The nanobody in this exercise covers two kinds of surface on a DNA-binding helix-turn-helix protein from Kingella. One is a largely helical patch, where nonpolar side chains lie among lysines and arginines. The other is a proline-rich stretch near the target's N-terminus.

Target sequence: MTTPTPPTPKQPRATKNKTTLSAQQRSAFRNQILRELWQGKLTQGQALKRLRIEMLGLKQAQFAKLVGISLPSLSNVENDRVVSVELINKAFKPFGVALSLVPMRFDEMEAMF

Starting nanobody: QLQLQESGPGLVKPSETLSLTCTVSGGSIDLFGHLWGWIRQPPGKGLEWIGHIFQEYLTKYNPSLENRVTISVDTSKNQFSLKLSSVTAADTAVYYCARFEISDDGDLVIDYRGQGTLVTVSS

Predicted complex (target, then binder):
């Protein structure tokens, strides 16, 4: 059984001010990326990569640790290779979205609103 | 300036639930990109990571504690909390709430920490 490494204090000299997104800025940017995905302007993997880089500023290794998947698995998602729904949902979870089944008929989809 | 302050009972009876709240001031826990959580230090021992939450969506817990621990966030109060159930004397420790970052190497590092609160588990 692997014992988790205790967190260490952040080194004082390394801190630079990073711009972080407010809740409204985060939602607006995420929604922009999702719209481009729905419009076919981005693949699912391209959308994840943009969210990782542009919202979080994390390298793949950092992001993989954050979401609890392996680095190869993250690479597979971002390159649109065949992966499980579970893996996709883990990767998108920091952004508050997940895969779901939705009605294909417009009138049935519309009735859900 | 971001500040974190622990609050909650300092004495908990065995088998009961330890419940602590961290109040964040000088910043918002709703800002994206930060990890919030808890560490503890039992008397005479080193720091032990309890767990953290990324925003409201993603939790991770120390495997040794995960069946007894819950961390939650209340963004409207700018607070996050710890519940540790079925406590024993081994859970006596100074408890700290913290904000973490992930280093370039992928390690968890403490960005900000509260002053700590002693919780004693005793009959």
């Amino acid at each position: 059984m692997t014992t988790p490494t205790p967190p260490t204090p952040k080194q004082p000299r390394a801190t630079k001010n990073k711009t972080t997104l407010s809740a409204q800025q985060r939602s607006a940017f995420r929604n922009q990326i999702l719209r481009e995905l729905w419009q076919g302007k981005l693949t699912q993997g391209q959308a994840l990569k943009r969210l990782r880089i542009e919202m979080l500023g994390l390298k793949q290794a950092q992001f993989a640790k954050l979401v609890g998947i392996s680095l190869p698995s993250l690479s597979n998602v971002e390159n649109d290779r065949v992966v499980s729904v579970e893996l996709i949902n883990k990767a998108f979870k920091p952004f508050g979205v997940a895969l779901s089944l939705v009605p294909m008929r417009f009138d049935e989809m519309e009735a859900m609103f | 300036q971001l500040q974190l302050q622990e609050s909650g009972p300092g004495l908990v009876k065995p088998s009961e639930t330890l419940s602590l709240t961290c109040t964040v001031s000088g910043g918002s826990i709703d800002l994206f990109g930060h990890l919030w959580g808890w560490i503890r230090q039992p008397p005479g021992k080193g720091l032990e990571w309890i767990g953290h939450i990324f925003q409201e969506y993603l939790t991770k817990y120390n495997p040794s504690l995960e069946n007894r621990v819950t961390i939650s966030v209340d963004t409207s109060k700018n607070q996050f909390s710890l519940k540790l159930s079925s406590v024993t004397a081994a859970d006596t420790a100074v408890y700290y709430c913290a904000r973490f970052e992930i280093s370039d190497d992928g390690d968890l590092v403490i960005d900000y920490r509260g002053q700590g609160t002693l919780v004693t588990v005793s009959s």

All structures and outcomes here are computed predictions, and none comes from a laboratory measurement. Residues are numbered sequentially along each chain, without an antibody numbering scheme. Each step makes one or two swaps in the best nanobody so far, called the parent, and is compared with it.

## Step 1: F54A/S103Y

What happens when CDR2's Phe54, resting on target Leu66 and Pro94, shrinks to alanine, while CDR3's Ser103, whose backbone hydrogen-bonds to target Gln62, becomes tyrosine?

Predicted binding is reduced, and the starting design remains the parent. The variant cannot be placed reliably on the target. Removing the ring plausibly leaves a nonpolar gap, though the bulky tyrosine could also interfere.

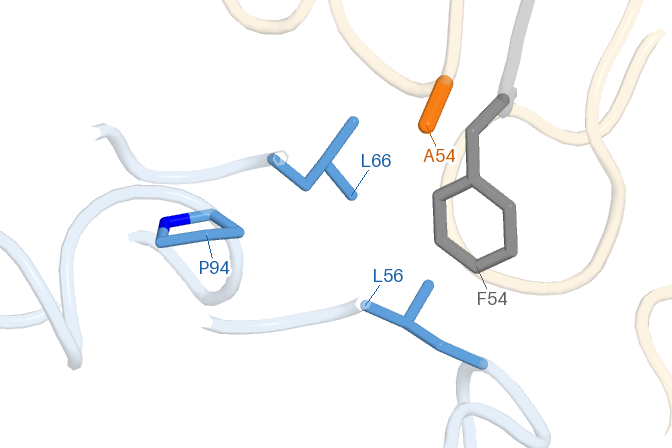
F54A beside target Leu56, Leu66 and Pro94, with the old side chain gray, the new one orange and target residues blue. These views use one predicted model apiece and draw its polar contacts as dashes; a bond that most other predictions lack is treated as absent in the text.

## Step 2: L58F/I102D

CDR2's Leu58 lies against target Leu66, Val67 and Lys93, and CDR3's Ile102 against target Gln62 and Leu66. How do phenylalanine and aspartate fare in their places?

The pair ranks lower and is dropped. No trustworthy bound structure emerges. A charge beside the target's leucine would be costly to bury, and a rigid ring might crowd position 58, so either swap could be responsible.

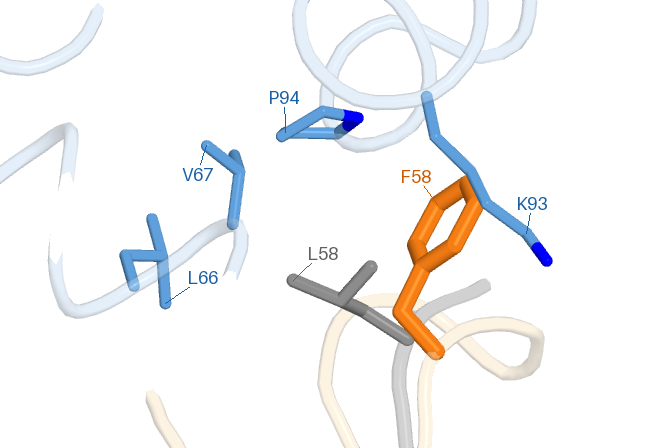
L58F laid onto the parent's pose, with target Leu66, Val67, Lys93 and Pro94.

## Step 3: I102Y

What if binder Ile102 alone changes, putting tyrosine at its contact with target Gln62 and Leu66?

Predicted binding is essentially unchanged, so the parent stays. Tyrosine touches both residues and adds target Lys65, but the backbone hydrogen bond to Gln62 goes, as does the contact of binder Leu35 with Leu66. There seems to be room for a ring, with gains and losses roughly cancelling.

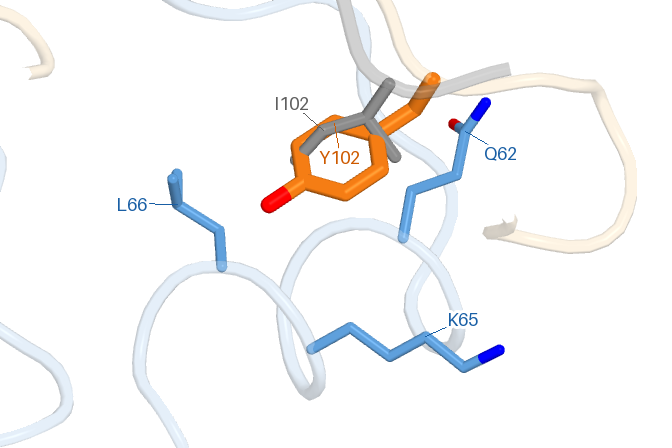
I102Y with target Gln62, Lys65 and Leu66.

## Step 4: G33L/K60M

Gly33 in CDR1 has no steady partner, while Lys60 in CDR2 hydrogen-bonds to the backbone of target Lys65. What comes of making them leucine and methionine?

The swaps are predicted to be harmless, but bring no gain and are not kept. The leucine finds no lasting contact, and methionine only brushes target Leu66 and Gly68. The lysine's hydrogen bond appears dispensable.

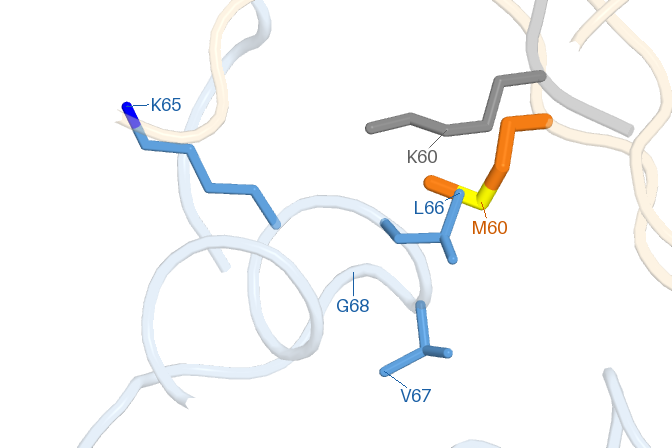
K60M near target Lys65, Leu66, Val67 and Gly68.

## Step 5: D30E/L58A

CDR1's Asp30 grazes target Ala23 and Arg26, and binder Leu58 meets target Leu66, Val67 and Lys93. What follows from lengthening the first and trimming the second?

The design ranks worse and is set aside. Its position on the target is uncertain. Alanine probably cannot fill the space leucine occupied, although the glutamate's share is not isolated.

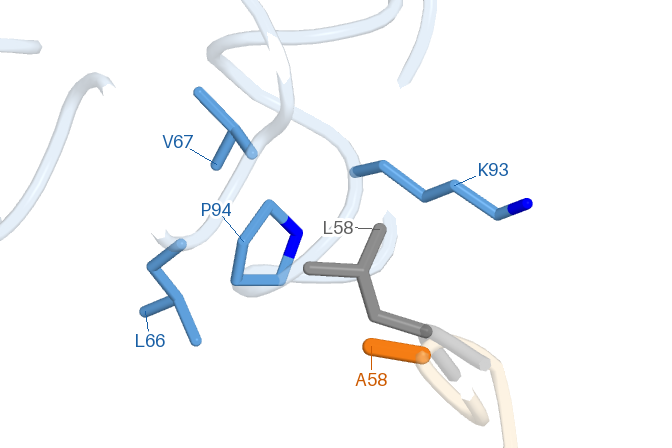
L58A with target Leu66, Val67, Lys93 and Pro94.

## Step 6: L58M/E101Y

Suppose the same Leu58 becomes methionine, and CDR3's Glu101 trades its salt bridge with target Lys10 for a tyrosine ring. Where does the design rank?

It comes out about level with the parent, which is retained. Methionine contacts target Val67, Lys93 and Pro94, suggesting that a flexible nonpolar chain can stand in for leucine. Tyrosine just reaches target Arg13. Elsewhere, binder Asp104 gains a salt bridge to target Lys59, while binder Asp107 loses one to target Lys65.

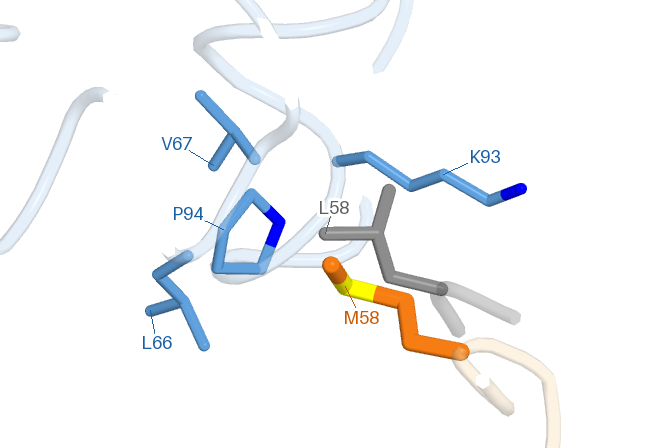
L58M among target Leu66, Val67, Lys93 and Pro94.

## Step 7: G106A

Gly106 in CDR3 hydrogen-bonds through its backbone to target Lys65. What does adding a single methyl group do?

Predicted binding is much stronger, and this design becomes the parent. Alanine settles against target Ala61, and binder Tyr57 gains hydrogen bonds to the backbone of target Lys93 and Pro94. Both the glycine's hydrogen bond and binder Asp107's salt bridge to Lys65 disappear. The methyl probably fills a small space on the helix, and may also steady a loop that glycine left flexible.

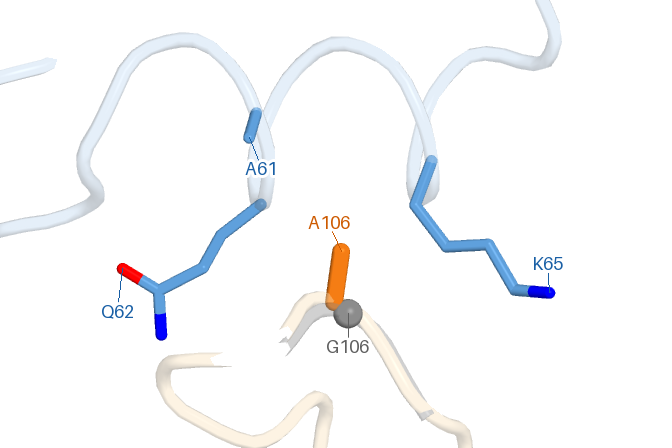
G106A beside target Ala61, Gln62 and Lys65.

## Step 8: V109Y

CDR3's Val109 leans on target Lys10 in the proline-rich stretch. How does a larger, aromatic side chain compare?

It is predicted to be harmful, so valine stays. Tyrosine still meets Lys10, but CDR1 loses contacts, including the backbone hydrogen bond between binder Phe32 and target Leu21. Other contacts appear, so the ring may be nudging the interface into a less favorable arrangement.

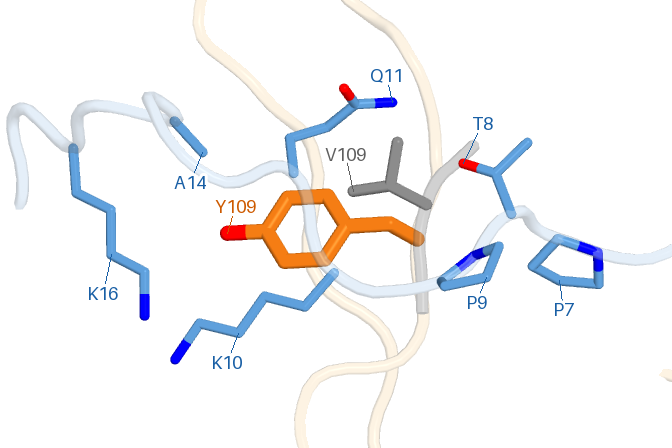
V109Y with target Pro7 through Gln11, Ala14 and Lys16.

## Step 9: F32Y/V109T

CDR1's Phe32 nestles among target Leu21, Arg26, Met55, Leu56, Pro94 and Phe95. What if it gains a hydroxyl, while binder Val109, against target Lys10, becomes threonine?

Predicted binding is weaker, and neither swap is kept. Tyrosine retains only Arg26 and Met55, and threonine leaves Lys10 to skim target Thr8. Both swaps add polarity where nonpolar packing existed, which may explain the loss.

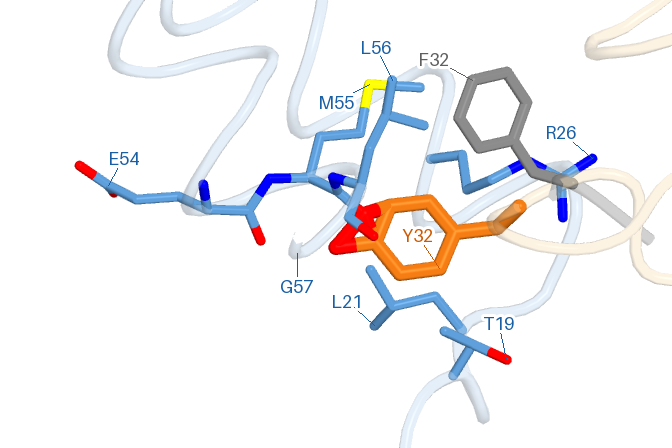
F32Y with nearby target residues, including Leu21, Arg26, Met55 and Leu56.

## Step 10: Q55N/I110F

CDR2's Gln55 hardly reaches target Arg26 and Pro94. CDR3's Ile110 lies on target Pro7 and Thr8, pairing its backbone with Thr8 and Lys10. What do a shorter amide and an aromatic ring bring?

Together they rank higher and are carried forward. Asparagine hydrogen-bonds to the backbone of Pro94. Phenylalanine preserves the isoleucine's contacts and adds target Pro9, in keeping with the tendency of aromatic rings to stack on proline. Either could account for the gain.

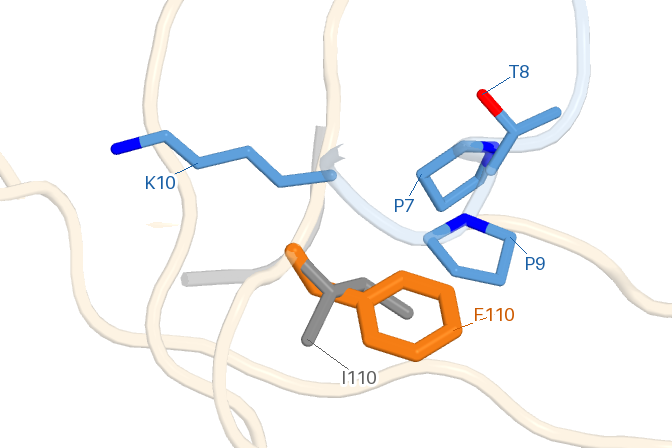
I110F along target Pro7, Thr8, Pro9 and Lys10.

## Step 11: D30N/E101H

In this parent, binder Asp30 and Glu101 form salt bridges with target Arg26 and Lys10, respectively. What happens with asparagine and histidine instead?

Predicted binding is sharply reduced, and the parent stands. Asparagine merely grazes target Leu21 and Ala23, histidine has no steady partner, and CDR2 loses some packing. The salt bridges are gone, but the cause may lie more in the lack of replacement contacts and the loosened CDR2.

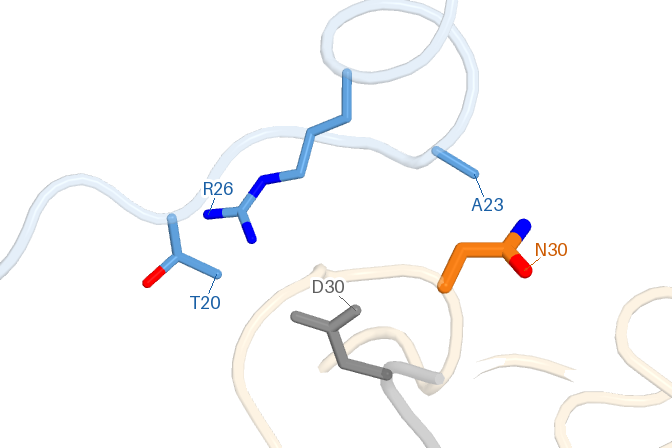
D30N near target Thr20, Ala23 and Arg26.

## Step 12: L35Y/F54Y

CDR1's Leu35 and CDR2's Phe54 both touch target Leu66, and the ring also meets target Leu56 and Pro94. How does tyrosine suit these two positions?

The variant ranks far lower and is discarded. With no dependable bound arrangement to inspect, a reasonable guess is that this nonpolar spot lacks room for added bulk or partners for the hydroxyls.

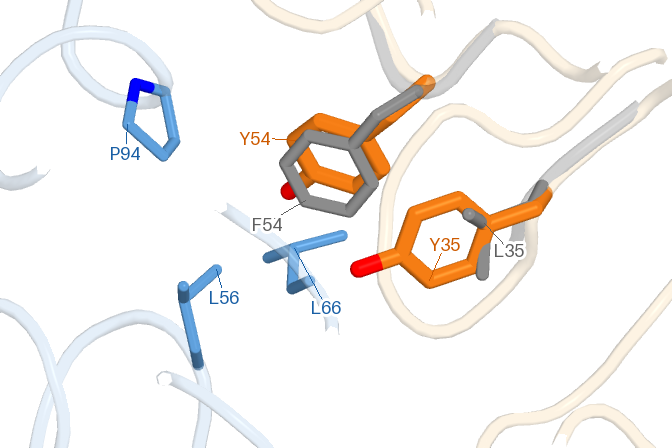
L35Y/F54Y laid onto the parent's pose, with target Leu56, Leu66 and Pro94.

## Step 13: D30W/Y57L

Binder Asp30 pairs with target Arg26, while CDR2's Tyr57 covers target Lys93, Phe95 and Gly96. What is the effect of tryptophan and leucine here?

The combination is predicted to be very harmful and goes no further. Tryptophan gives up the salt bridge for a faint touch on target Ala23, and leucine scarcely reaches Lys93 and Gly96. Hydrophobicity alone seems a poor substitute for shape and reach.

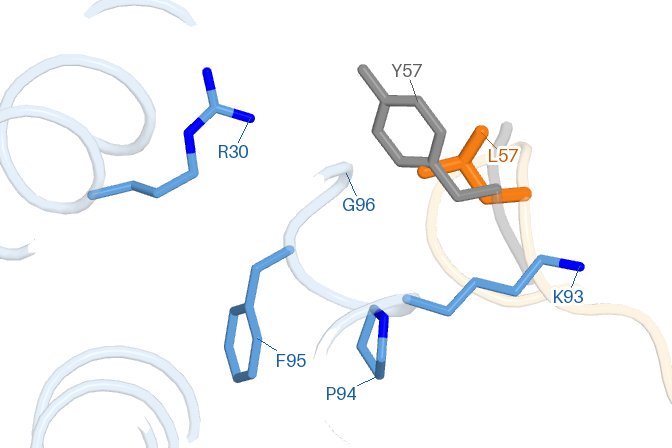
Y57L with target Arg30 and Lys93 through Gly96.

## Step 14: G33V/E101Y

Binder Gly33 still lacks a steady contact, and binder Glu101 still pairs with target Lys10. How do valine and tyrosine perform?

Predicted binding is improved, giving a new parent. Tyrosine lies against target Arg13, valine brushes target Asn17, and CDR2 gains packing on target Lys93 and Pro94. A ring against arginine can be favorable, but E101Y brought no net gain in step 6, so its companions may matter. Both salt bridges lost in step 11 vanish here too, suggesting that neither is essential.

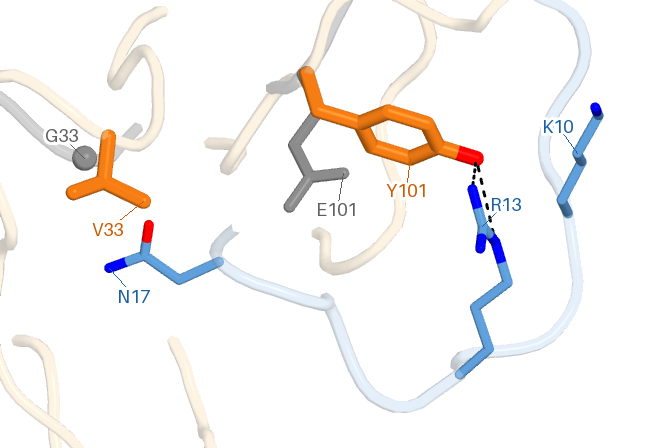
G33V/E101Y with target Lys10, Arg13 and Asn17.

## Step 15: K60N

Binder Lys60 now only skims target Lys65 through Gly68. Does a shorter, neutral asparagine make a difference?

The ranking hardly moves, and lysine is retained. Asparagine does hydrogen-bond to the backbone of target Leu66, but such a bond may only repay the cost of displacing water.

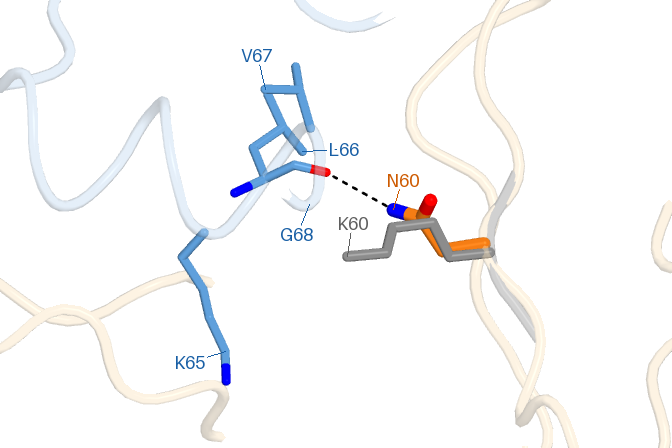
K60N beside target Lys65, Leu66, Val67 and Gly68.

## Step 16: I102G/D104T

In CDR3, Ile102 presses on target Gln62, Lys65 and Leu66, while Asp104 lightly touches target Lys59 and Gln62. What if they become glycine and threonine?

Predicted binding is far weaker, so both swaps are dropped. Glycine holds no steady contact, threonine makes only glancing ones, and the nanobody shifts, pulling its Ala106 off target Ala61. Losing the isoleucine probably removes a support for the loop, though threonine may contribute.

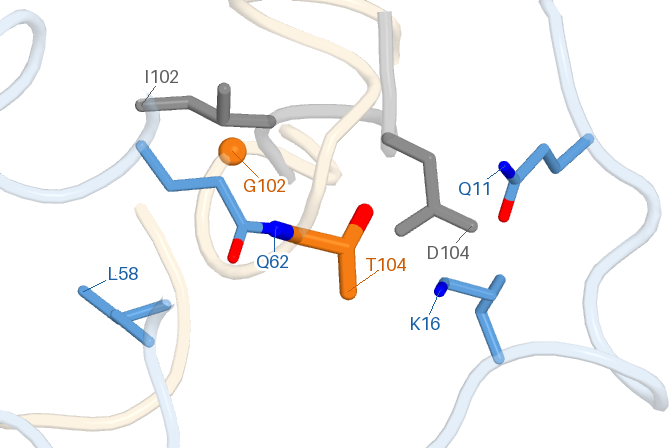
I102G/D104T with the parent laid onto the new pose, showing target Gln11, Lys16, Leu58 and Gln62.

## Step 17: L31E/Y57H

CDR1's Leu31 grazes target Arg26. Binder Tyr57 now hydrogen-bonds to target Arg30 and spans target Pro94, Phe95 and Gly96. How do glutamate and histidine compare?

They rank much worse, leaving the parent in place. Glutamate forms no salt bridge with Arg26, and histidine keeps only Gly96. The smaller ring seems unable to cover the same surface or reach Arg30.

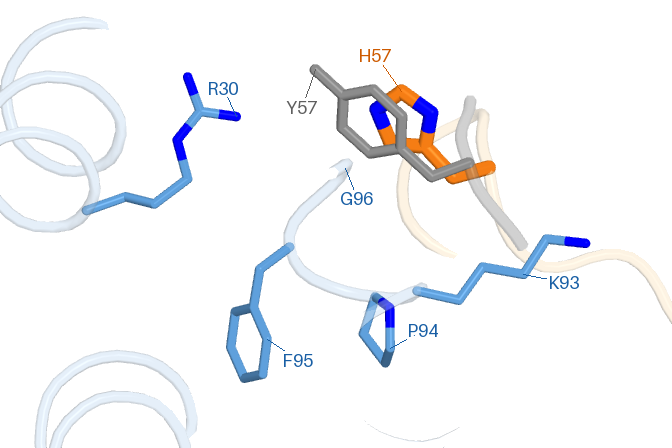
Y57H with target Arg30, Lys93, Pro94, Phe95 and Gly96.

## Step 18: I102Q/F110M

What results when binder Ile102, on target Gln62, Lys65 and Leu66, becomes glutamine, and binder Phe110, on target Pro9, becomes methionine?

Predicted binding is greatly reduced, and the variant is rejected. Position 102 keeps its backbone hydrogen bond to Gln62 but loses its packing, and methionine finds no stable contact. Side-chain packing at one or both sites appears to matter more than that surviving bond.

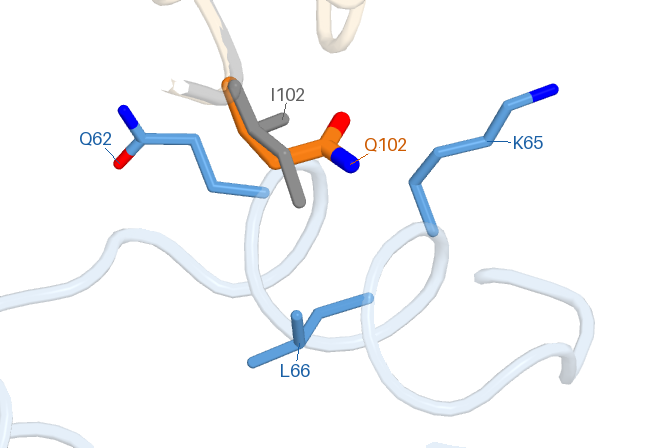
I102Q beside target Gln62, Lys65 and Leu66.

## Step 19: V33S/Y57H

Histidine again replaces binder Tyr57 at target Arg30 and Pro94 through Gly96. How does it fare when binder Val33, just touching target Asn17, becomes serine?

This design ranks lower and is not adopted. Serine has no steady partner, and histidine again holds only Gly96. The drop is smaller than in step 17, perhaps because binder Asp30 regains target Arg26 and binder Phe110 regains target Thr8. Two losses sharing Y57H point toward the tyrosine's importance, although it is never changed alone.

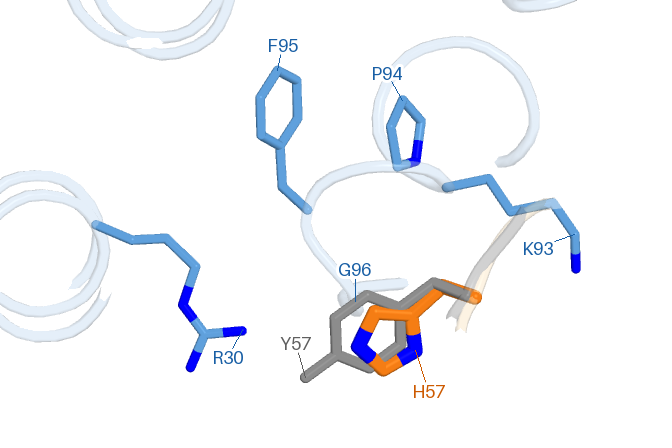
Y57H shown with target Arg30 and Lys93 through Gly96.

## What this target wants

The best design is the one from step 14. It carries G33V/Q55N/E101Y/G106A/I110F and ranks far above the start, with a confidently predicted interface.

Final nanobody: QLQLQESGPGLVKPSETLSLTCTVSGGSIDLFVHLWGWIRQPPGKGLEWIGHIFNEYLTKYNPSLENRVTISVDTSKNQFSLKLSSVTAADTAVYYCARFYISDDADLVFDYRGQGTLVTVSS

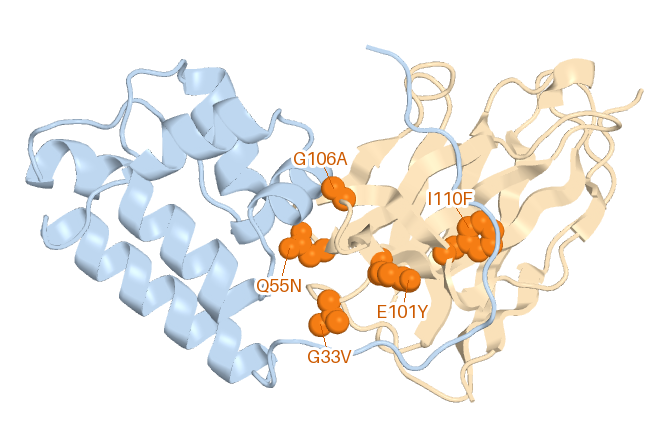
The final complex, with the target pale blue, the binder pale orange and side chains that differ from the start as orange spheres.

The predictions favor a closely fitted nonpolar core over target Met55, Leu56, Leu66 and Pro94, supplied by binder Phe32, Leu35, Phe54, Leu58 and Ile102. Methionine at 58 and tyrosine at 102 appear tolerated. Beside this core, they favor binder Tyr57 reaching target Arg30, and binder Asn55 bonding to the backbone of target Pro94.

In CDR3, the clearest preference is alanine over glycine at 106, facing target Ala61, the only gain traced to a single swap. Along the target's N-terminal stretch, the favored design places compact Val109 on target Lys10, Phe110 on target Pro9 and Tyr101 on target Arg13, though both rings arrive in paired swaps.

Mostly on evidence from such pairs, the predictions discourage hollowing out the core, making it more polar at binder positions 32, 35 or 54, placing aspartate or glutamine at 102, and shortening Tyr57. Tyrosine at 109 is unfavorable by itself. Binder position 60 seems to matter little, and despite the target's many positive charges, well-fitted packing looks more valuable for predicted binding than any particular salt bridge.